The starting design is a 63-residue minibinder made of two helices joined by a loop. Its target is SufC, an ATPase of iron–sulfur cluster assembly, and at first it has no reliably predicted position on that protein. All structures and changes in binding described here are computed from modelled interfaces, not measured.

Target: MSNDLVIKALHANIEEKEILRGVNLTIRGGTIHAIMGPNGSGKSTLASVIAGHPGYEVASGEIWYKGQNILELDPDERSKLGLFLAFQYPVAVPGVSVANFLRAALNAHRSEEGKDPKETAIPMAQFRKQLREGMQALEMDEGFARRYLNEGFSGGEKKRLEILQMTMLRPTMAVMDETDSGLDIDALRIVAEGVNRLAHPDMGVLVITHYQRLLNYIKPHFVSVMMDGRIVRDAGPELALELEEKGYDWLREELTA

Starting design: REEERRERLKERIRRKIEKYRGKIKEEEKGLAKDKKNRSEYLFDLFYFSDSLSSLQDLEKSLQ

A model of the two together, with the target as the first chain:
Amino acid sequence: MSNDLVIKALHANIEEKEILRGVNLTIRGGTIHAIMGPNGSGKSTLASVIAGHPGYEVASGEIWYKGQNILELDPDERSKLGLFLAFQYPVAVPGVSVANFLRAALNAHRSEEGKDPKETAIPMAQFRKQLREGMQALEMDEGFARRYLNEGFSGGEKKRLEILQMTMLRPTMAVMDETDSGLDIDALRIVAEGVNRLAHPDMGVLVITHYQRLLNYIKPHFVSVMMDGRIVRDAGPELALELEEKGYDWLREELTA
Amino acid sequence: REEERRERLKERIRRKIEKYRGKIKEEEKGLAKDKKNRSEYLFDLFYFSDSLSSLQDLEKSLQ
């Protein structure tokens, strides 16, 4: 059974406006797939629907992963299936540090039906080692793990925490919406290096961005272009270069001809 | 007509909020009673609380 994420004729609304207008796309397991498109194309809505963020309504269509239609699953169920789900809002559970959160999440993913949690929990020494190694790779201050989740984080800190989560939890499919990453070259480099470190035959990555610069570092296997709620082009990495040179107006003209 | 569409959207959001409040209550009950599965309840609470906060912000933005 492949770990492909298969989107079939997906229609979705935000605030009763149709944003996704029949999306068909397959993200192959073990590959890096990028979606590009102009502002308003529906890219972030697609990411939100896949992640199960609650601000949308699915009008029709299906999303299949590991033999299940994930549209019927809540975000926690999707995460346990192997999909990485980025938190949009920090949990307001007082006294929970970054380390405690990561350990709880890791142990929840390691748990097995019918087994005592003690049997599957990560040994503390192993957890500390993995946490230290992950934080060092992301150039995170050693004190970061002791901070409480309810204290909030900067945008860069949130991004590093997302990658740290993926590093430790090792999902089989990650959806990363990078449309708001901005022009901070250091943040872009950290995201790109994180994605490249995480990508391997057992993990698929979907990166959503309109920044061609990010794709110079990530080097995706496939690039798709989204316009007006639809996938209008699906190709290899060379498409990103064409878009940099020709812009989206070239594709818009081709589609209306 | 726009007011009717906005009120229907608000009602759907409120129903989703009730859903996640219910899920949170069940996980808090489990967290209090079952210390062996603490990590599982906390994990669910993190996701359900995140979803609830997102919905509450959306509800505020529609006022």

Each mutant is compared with its parent, the best design so far. Changes are always in the binder, and target residues are marked as SufC's.

## Mutant 1: position 54

Ser54→Trp replaces a small side chain in helix 2, whose contacts cannot yet be assigned. Put simply, the change is predicted to make the binder stick more tightly. Trp54 rests against SufC's His53, Pro54, Tyr56, Gln88 and Tyr89, suggesting that its broad ring provides an anchor that serine cannot. This mutant becomes the parent.

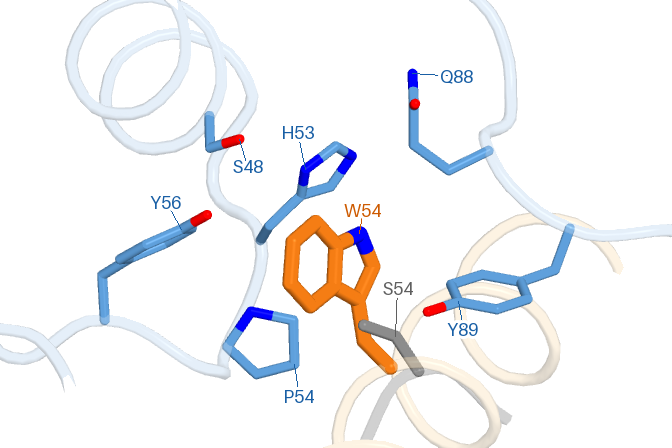
Ser54→Trp, with the old side chain gray, the new one orange and SufC residues, including His53, Pro54 and Tyr89, blue. These views use one predicted model apiece and draw its polar contacts as dashes; some don't hold up in repeat predictions, and the text doesn't count them.

## Mutant 2: position 51

Ser51→Gln lengthens a helix 2 residue that touches SufC's Pro54. For this variant, the modelled interface binds worse. The binder loses its defined placement, perhaps because glutamine is hard to accommodate among its present neighbours. The parent stays.

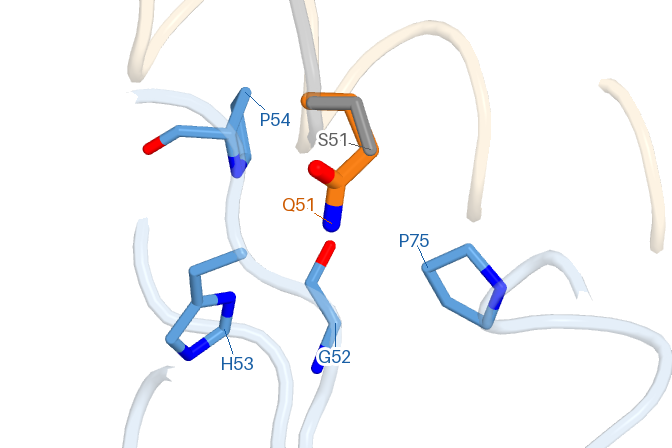
Ser51→Gln beside SufC's Gly52, Pro54 and Pro75.

## Mutant 3: position 37

Asn37→Ile alters a loop residue that grazes SufC's Pro117. Following the change, the complex shows severely impaired predicted binding, and the parent is retained. No reliable arrangement emerges, a result that so marginal a contact does not explain.

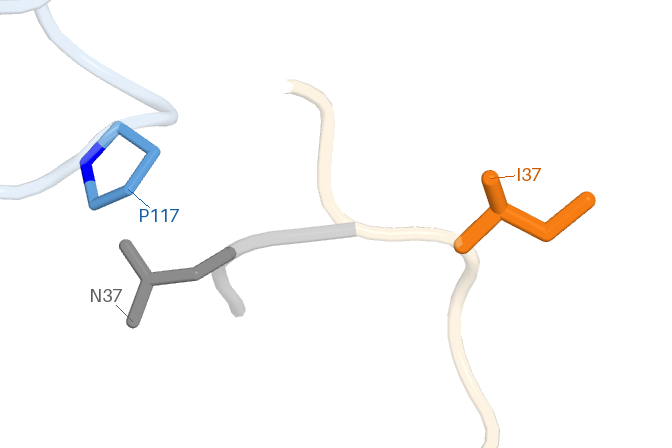
Asn37→Ile laid onto the parent's pose, near SufC's Pro117.

## Mutant 4: position 16

Lys16→Met replaces a helix 1 lysine that hydrogen-bonds to the backbone of SufC's Pro54 and forms a salt bridge with its Glu57. There is reason to expect weaker binding. The binder's position becomes uncertain, plausibly because methionine lacks the charged amino group behind both interactions. Lys16 stays.

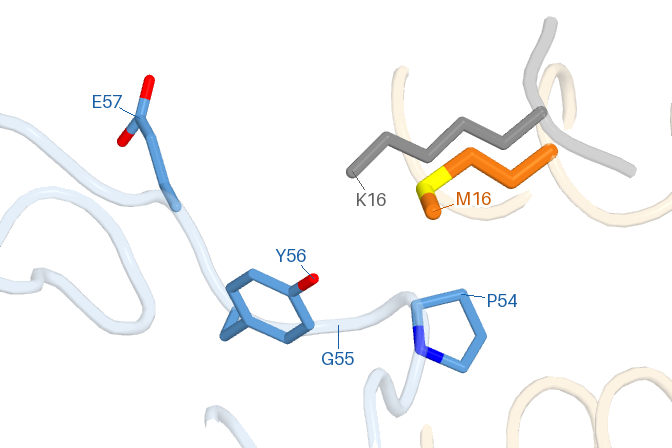
Lys16→Met beside SufC's Pro54 and Glu57.

## Mutant 5: positions 16, 40 and 57

Lys16→Tyr revisits that lysine, alongside Glu40→Tyr and Asp57→Leu in helix 2. Glu40 pairs with SufC's Lys80, hydrogen-bonds to its Ser111 and touches its Ala108, while Asp57 hydrogen-bonds to SufC's Tyr89. The prediction flags this mutant as probably far looser than the parent, and it is dropped. It has no settled placement, possibly because so many polar links are disturbed together.

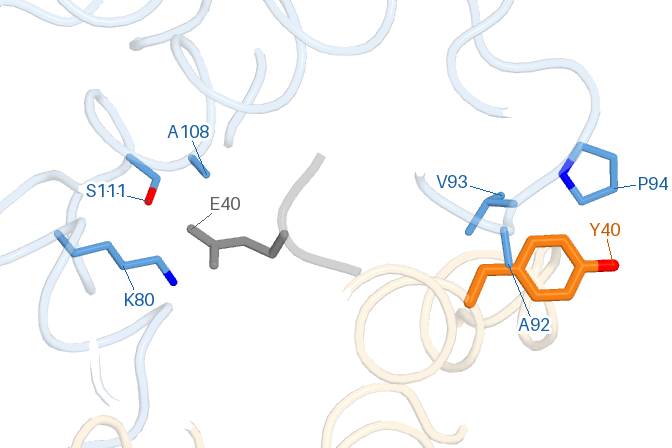
Glu40→Tyr laid onto the parent's pose, with SufC's Lys80, Ala108 and Ser111.

## Mutant 6: positions 47, 50 and 51

Tyr47→Phe, Asp50→Arg and Ser51→Gln alter the middle of helix 2. Tyr47 lies against SufC's Pro75, Asp76 and Phe87 and hydrogen-bonds to its Ser79. Asp50 bonds to SufC's backbone at Gln88 and Tyr89, and Ser51 touches SufC's Pro54. Put simply, the trio is expected to make the binder stick more tightly, and it is carried forward.

Phe47 gives up the hydrogen bond but keeps the packing and adds SufC's Leu85. Arg50 now bonds to SufC's backbone at Ala51 and Ala86, and Gln51 does so at Gly52. Long hydrogen-bond donors seem suited to reaching these backbone groups. Since Gln51 alone was unfavorable, its new neighbours may either accommodate it or outweigh its cost.

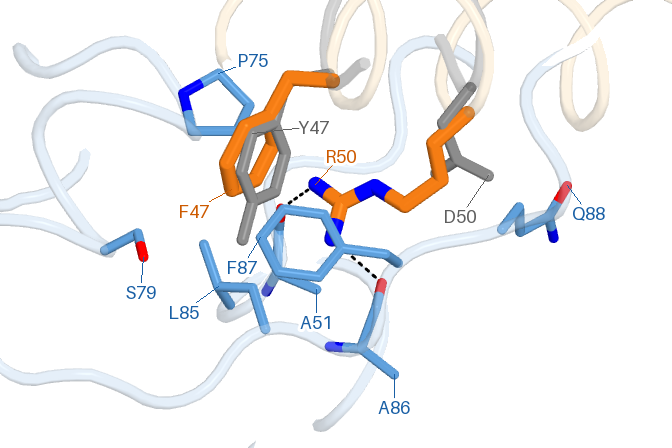
Tyr47→Phe and Asp50→Arg among SufC's Ala51, Ser79, Leu85 and Ala86.

## Mutant 7: positions 28, 44 and 50

The changes are Glu28→Phe, Asp44→Asn and Arg50→Thr. Glu28 in helix 1 brushes SufC's Ala92, Asp44 sits near SufC's like-charged Asp76, and Arg50 makes the backbone bonds just described. For this variant, the interface is predicted to bind much worse, so the parent stays. Phe28 meets SufC's Val93 and Asn44 removes the repulsion, but the short Thr50 loses the backbone bonds, probably the dominant cost.

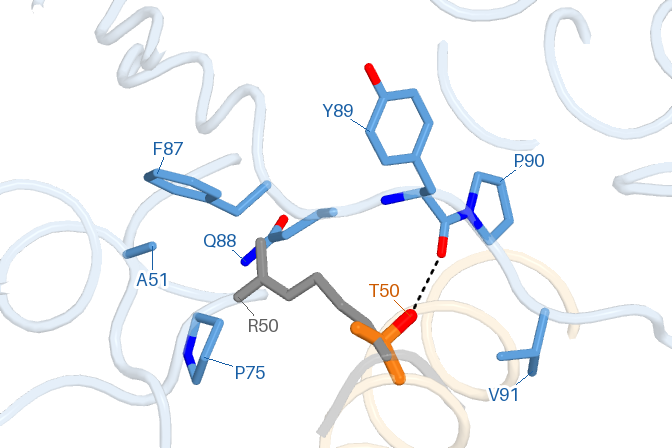
Arg50→Thr with SufC's Ala51, Phe87, Tyr89 and Pro90.

## Mutant 8: positions 5, 45 and 58

Arg5→Tyr, Leu45→Ala and Leu58→Phe span both helices. Arg5 pairs with SufC's Glu16, Leu45 touches SufC's Val93, and Leu58 meets SufC's Ile14 and Glu15. Following these changes, the modelled complex shows greatly impaired binding, and the mutant is discarded. With no dependable structure, lost charge pairing, lost packing and crowding cannot be told apart.

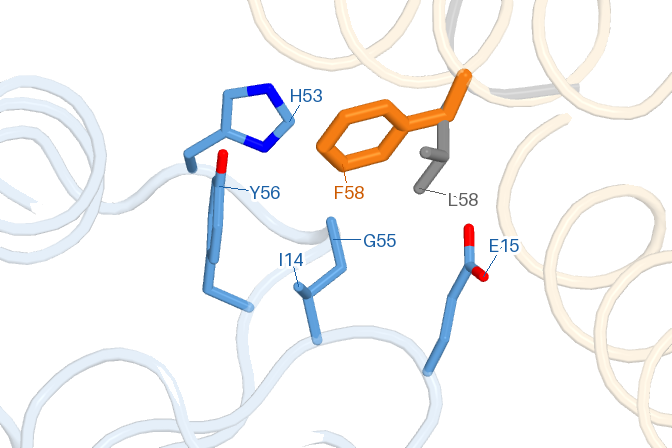
Leu58→Phe near SufC's Ile14 and Glu15.

## Mutant 9: positions 31, 43 and 51

Leu31→Met and Gln51→Ile accompany Phe43→Asn. Leu31 grazes SufC's Val93, Gln51 bonds to SufC's Gly52, and Phe43 in helix 2 nests among SufC's Asp76, Lys80, Phe87, Ala105, Ala108 and His109. There is reason to expect weaker binding, and the parent stands. Asn43 reaches only SufC's Ala108, Ile51 trades its hydrogen bond for contact with SufC's Pro75, and Arg50 releases SufC's Ala51. The emptied pocket and lost bonds probably both matter.

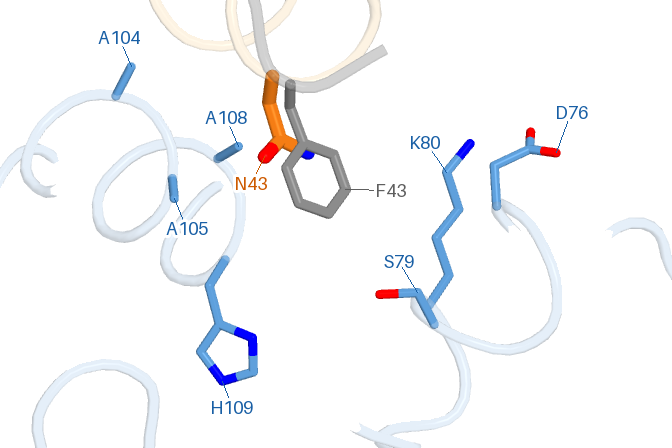
Phe43→Asn among SufC's Lys80, Ala108 and His109.

## Mutant 10: positions 28, 42 and 43

Glu28→Ala, Leu42→Gly and Phe43→Leu all shrink side chains. Glu28 skims SufC's Ala92, Leu42 rests on SufC's Ala104, and Phe43 fills its pocket. Put simply, the binder is predicted to stick far less tightly, and the changes are dropped. The binder shifts, and Leu43 no longer reaches SufC's Phe87, Ala105 or His109. Reduced packing is a likely cause, and glycine may also destabilize the helix.

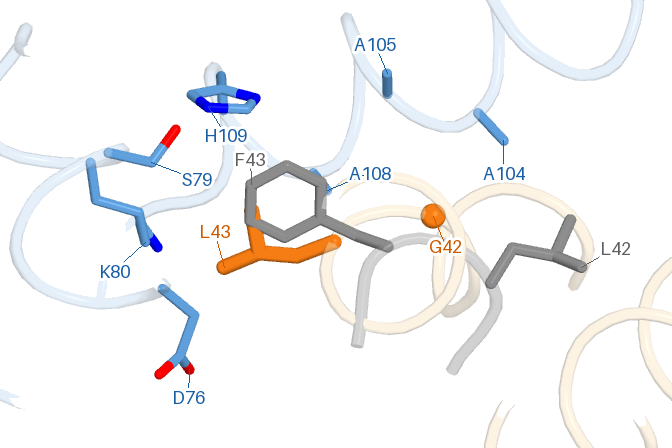
Phe43→Leu and Leu42→Gly facing SufC's Lys80, Ala104 and Ala108.

## Mutant 11: position 43

Phe43→Tyr adds a hydroxyl to the ring in that same pocket. For this variant, the computed interface binds about as well as before, so Phe43 stays. Tyr43 preserves most of the packing and hydrogen-bonds to SufC's Ser79 and His109. These bonds may only repay the cost of taking the hydroxyl out of water.

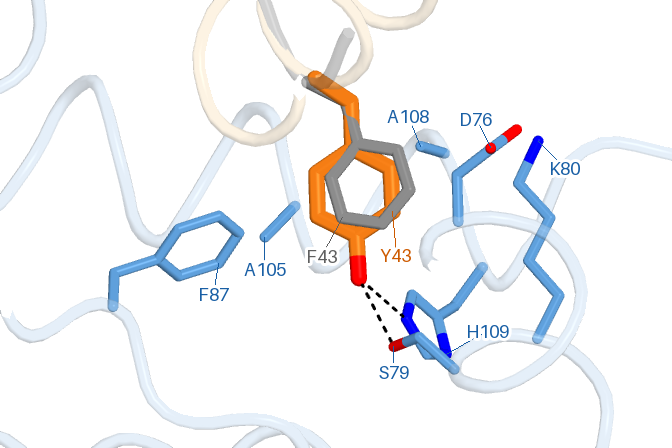
Phe43→Tyr with SufC's Ser79, Phe87 and His109.

## Mutant 12: positions 20, 28 and 39

Tyr20→Arg and Glu28→Lys replace helix 1 residues in faint contact with SufC's Pro54 and Ala92, while Ser39→Gln enlarges one lying on SufC's Ala104. Following these changes, predicted binding is sharply impaired, and the parent is kept. Gln39 gains a hydrogen bond to SufC's Asn107, but Arg50 and Gln51 lose theirs to SufC's Ala51 and Gly52. The combination may disturb how helix 2 sits.

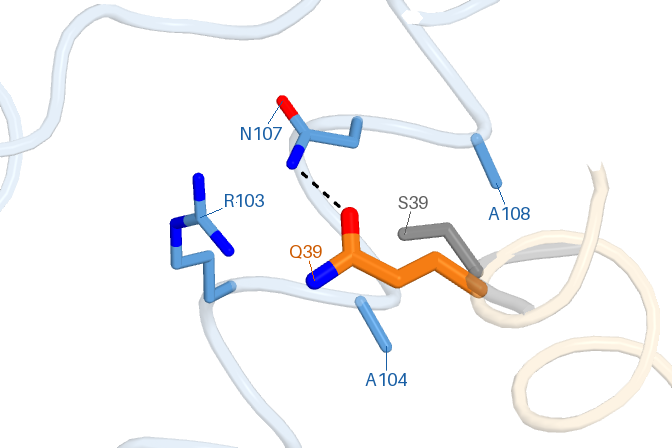
Ser39→Gln beside SufC's Ala104 and Asn107.

## Mutant 13: positions 37, 46 and 49

This mutant combines Asn37→Tyr, Phe46→Tyr and Ser49→Arg. Asn37 skims SufC's Pro117, Phe46 contacts SufC's Pro90, Val96, Phe101 and Leu149, and Ser49 also touches that Pro90. There is reason to expect weaker binding, so none is kept. Tyr37 settles on SufC's Pro117 and Arg49 on SufC's Val93, while Tyr46 retains only SufC's Pro90 and Phe101. This hydrophobic patch may be a poor home for a hydroxyl and a charge.

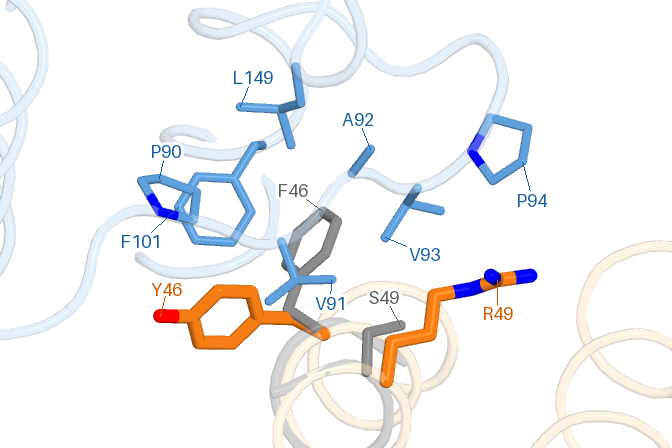
Phe46→Tyr and Ser49→Arg near SufC's Pro90, Val93 and Phe101.

## Mutant 14: positions 12, 24 and 40

Arg12→His, Ile24→Leu and Glu40→Phe come together. Arg12 forms salt bridges with SufC's Glu16 and Glu57, Ile24 brushes SufC's Ala92, and Glu40 holds SufC's Lys80 and Ser111. The prediction marks the mutant as probably much looser than the parent, which stays. No clear binding arrangement remains. Mutant 5 also put a ring at position 40, which casts suspicion on that change without isolating it.

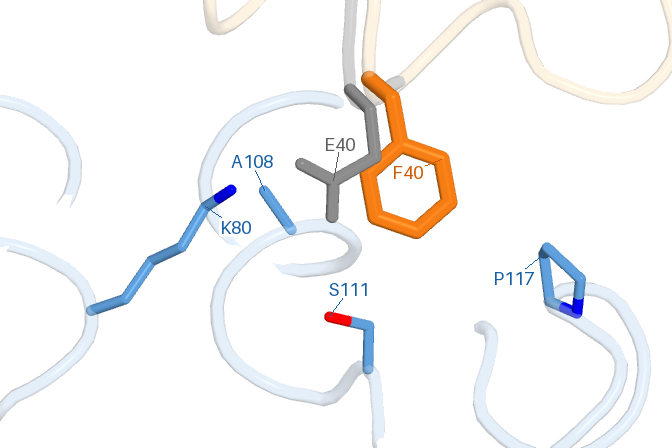
Glu40→Phe with SufC's Lys80, Ala108 and Ser111.

## Mutant 15: positions 44, 49 and 53

Asp44→Lys, Ser49→Tyr and Ser53→Ala all lie in helix 2. Asp44 is close to SufC's Asp76, Ser49 touches SufC's Pro90, and Ser53 grazes SufC's Gln88. Put simply, the binder is predicted to stick much more tightly, and this mutant becomes the parent.

Tyr49 covers SufC's Ala92 and Val93, Ala53 meets SufC's Tyr89, and Lys44 ends the like-charge pairing while scarcely contacting SufC's Asp76. Better nonpolar packing and relief of repulsion may both contribute.

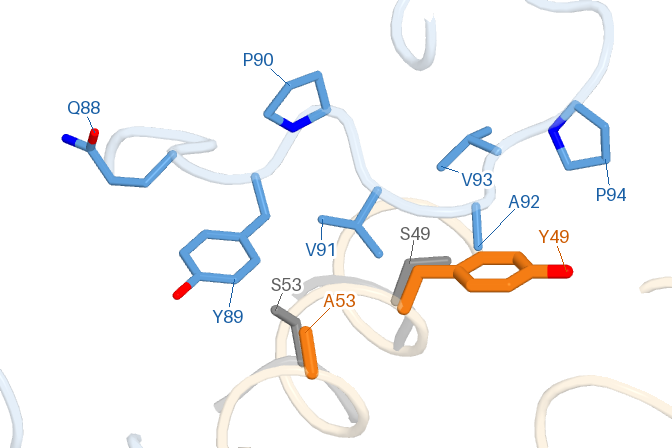
Ser49→Tyr and Ser53→Ala along SufC's Tyr89, Ala92 and Val93.

## Mutant 16: positions 9, 12 and 57

The changes are Leu9→Val, Arg12→Glu and Asp57→Glu. Leu9 touches SufC's Glu15, Arg12 pairs with SufC's Glu16 and Glu57, and Asp57 bonds to SufC's Tyr89. For this variant, the modelled interface binds better, and all three are kept.

Neither new glutamate makes a lasting contact. However, Val9 touches SufC's Glu15 and Glu16, the binder's Arg8 takes over the salt bridge to that Glu16, and its Arg5 bonds to SufC's backbone at Glu15. Neighbouring arginines appear to compensate for Arg12.

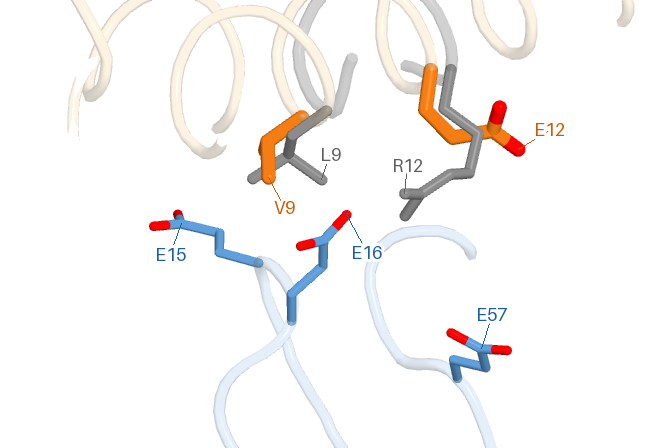
Leu9→Val and Arg12→Glu opposite SufC's Glu15, Glu16 and Glu57.

## Mutant 17: positions 16, 46 and 58

Lys16→Glu, Phe46→Asp and Leu58→Trp alter separate sites. Lys16 bonds to SufC's Pro54, Phe46 now lies on SufC's Val93, Val96, Phe101 and Ala104, and Leu58 touches SufC's Ile14. Following these changes, computed binding is greatly impaired, and the parent stays. Trp58 adds contacts, but Glu16 in the binder cannot donate the backbone bond, and Asp46 keeps only SufC's Phe101. A carboxylate in that hydrophobic patch is probably costly.

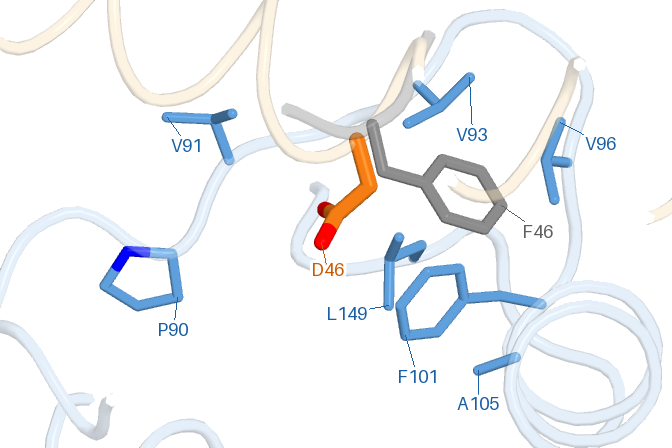
Phe46→Asp among SufC's Val93, Val96 and Phe101.

## Mutant 18: positions 45, 54 and 62

Leu45→Phe and Leu62→Gln replace residues that skim SufC's Val93 and Glu15, while Trp54→Arg replaces the ring on SufC's His53, Pro54 and Phe87. There is reason to expect much weaker binding, and the mutant is set aside. Phe45 remains peripheral and Gln62 bonds to SufC's Glu15, but Arg54 retains only SufC's Pro54. Loss of the aromatic anchor is the likeliest cause, in keeping with mutant 1.

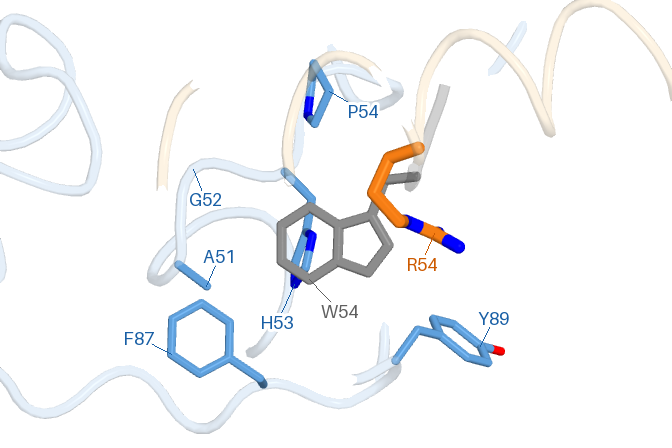
Trp54→Arg beside SufC's His53, Pro54 and Phe87.

## What SufC wants from a binder

Mutant 16 is the best design overall, with a confidently modelled interface and far better predicted binding than the start. It carries Leu9→Val, Arg12→Glu, Asp44→Lys, Tyr47→Phe, Ser49→Tyr, Asp50→Arg, Ser51→Gln, Ser53→Ala, Ser54→Trp and Asp57→Glu.

Final design: REEERRERVKEEIRRKIEKYRGKIKEEEKGLAKDKKNRSEYLFKLFFFYRQLAWLQELEKSLQ

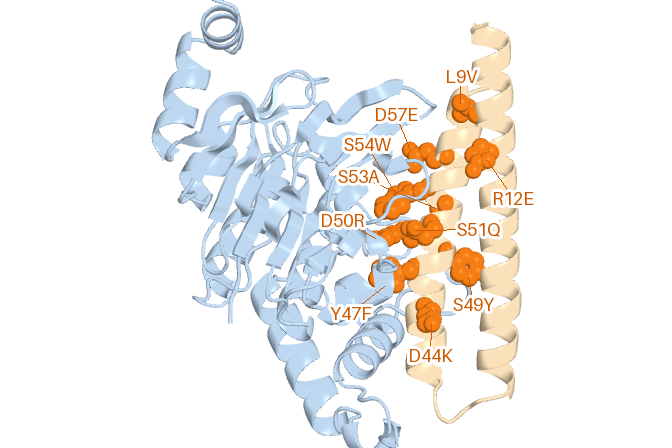
The final complex, with SufC pale blue, the binder pale orange and side chains that differ from the start as orange spheres.

The predictions favor an aromatic face on helix 2. Trp54, against SufC's His53 and Pro54, is the only gain traced to a single change. The pocket beside SufC's Ala108 and His109 accepts phenylalanine or tyrosine at binder position 43, while Phe46, Phe47 and Tyr49 cover nearby, largely nonpolar surface.

Around this face, the favored designs use long donors, Lys16, Arg50 and Gln51, to reach SufC's backbone, although Gln51 appears in a gain only alongside Phe47 and Arg50. They also keep Glu40 opposite SufC's Lys80 and a helix 1 arginine near SufC's Glu16, and the best has no acid at position 44.

The predictions argue against shrinking the aromatic anchors, adding polarity at position 46, replacing Lys16 or Glu40, and putting isoleucine at loop position 37. Much of this evidence comes from combined changes, where new contacts at the edge repeatedly fail to offset losses at the center.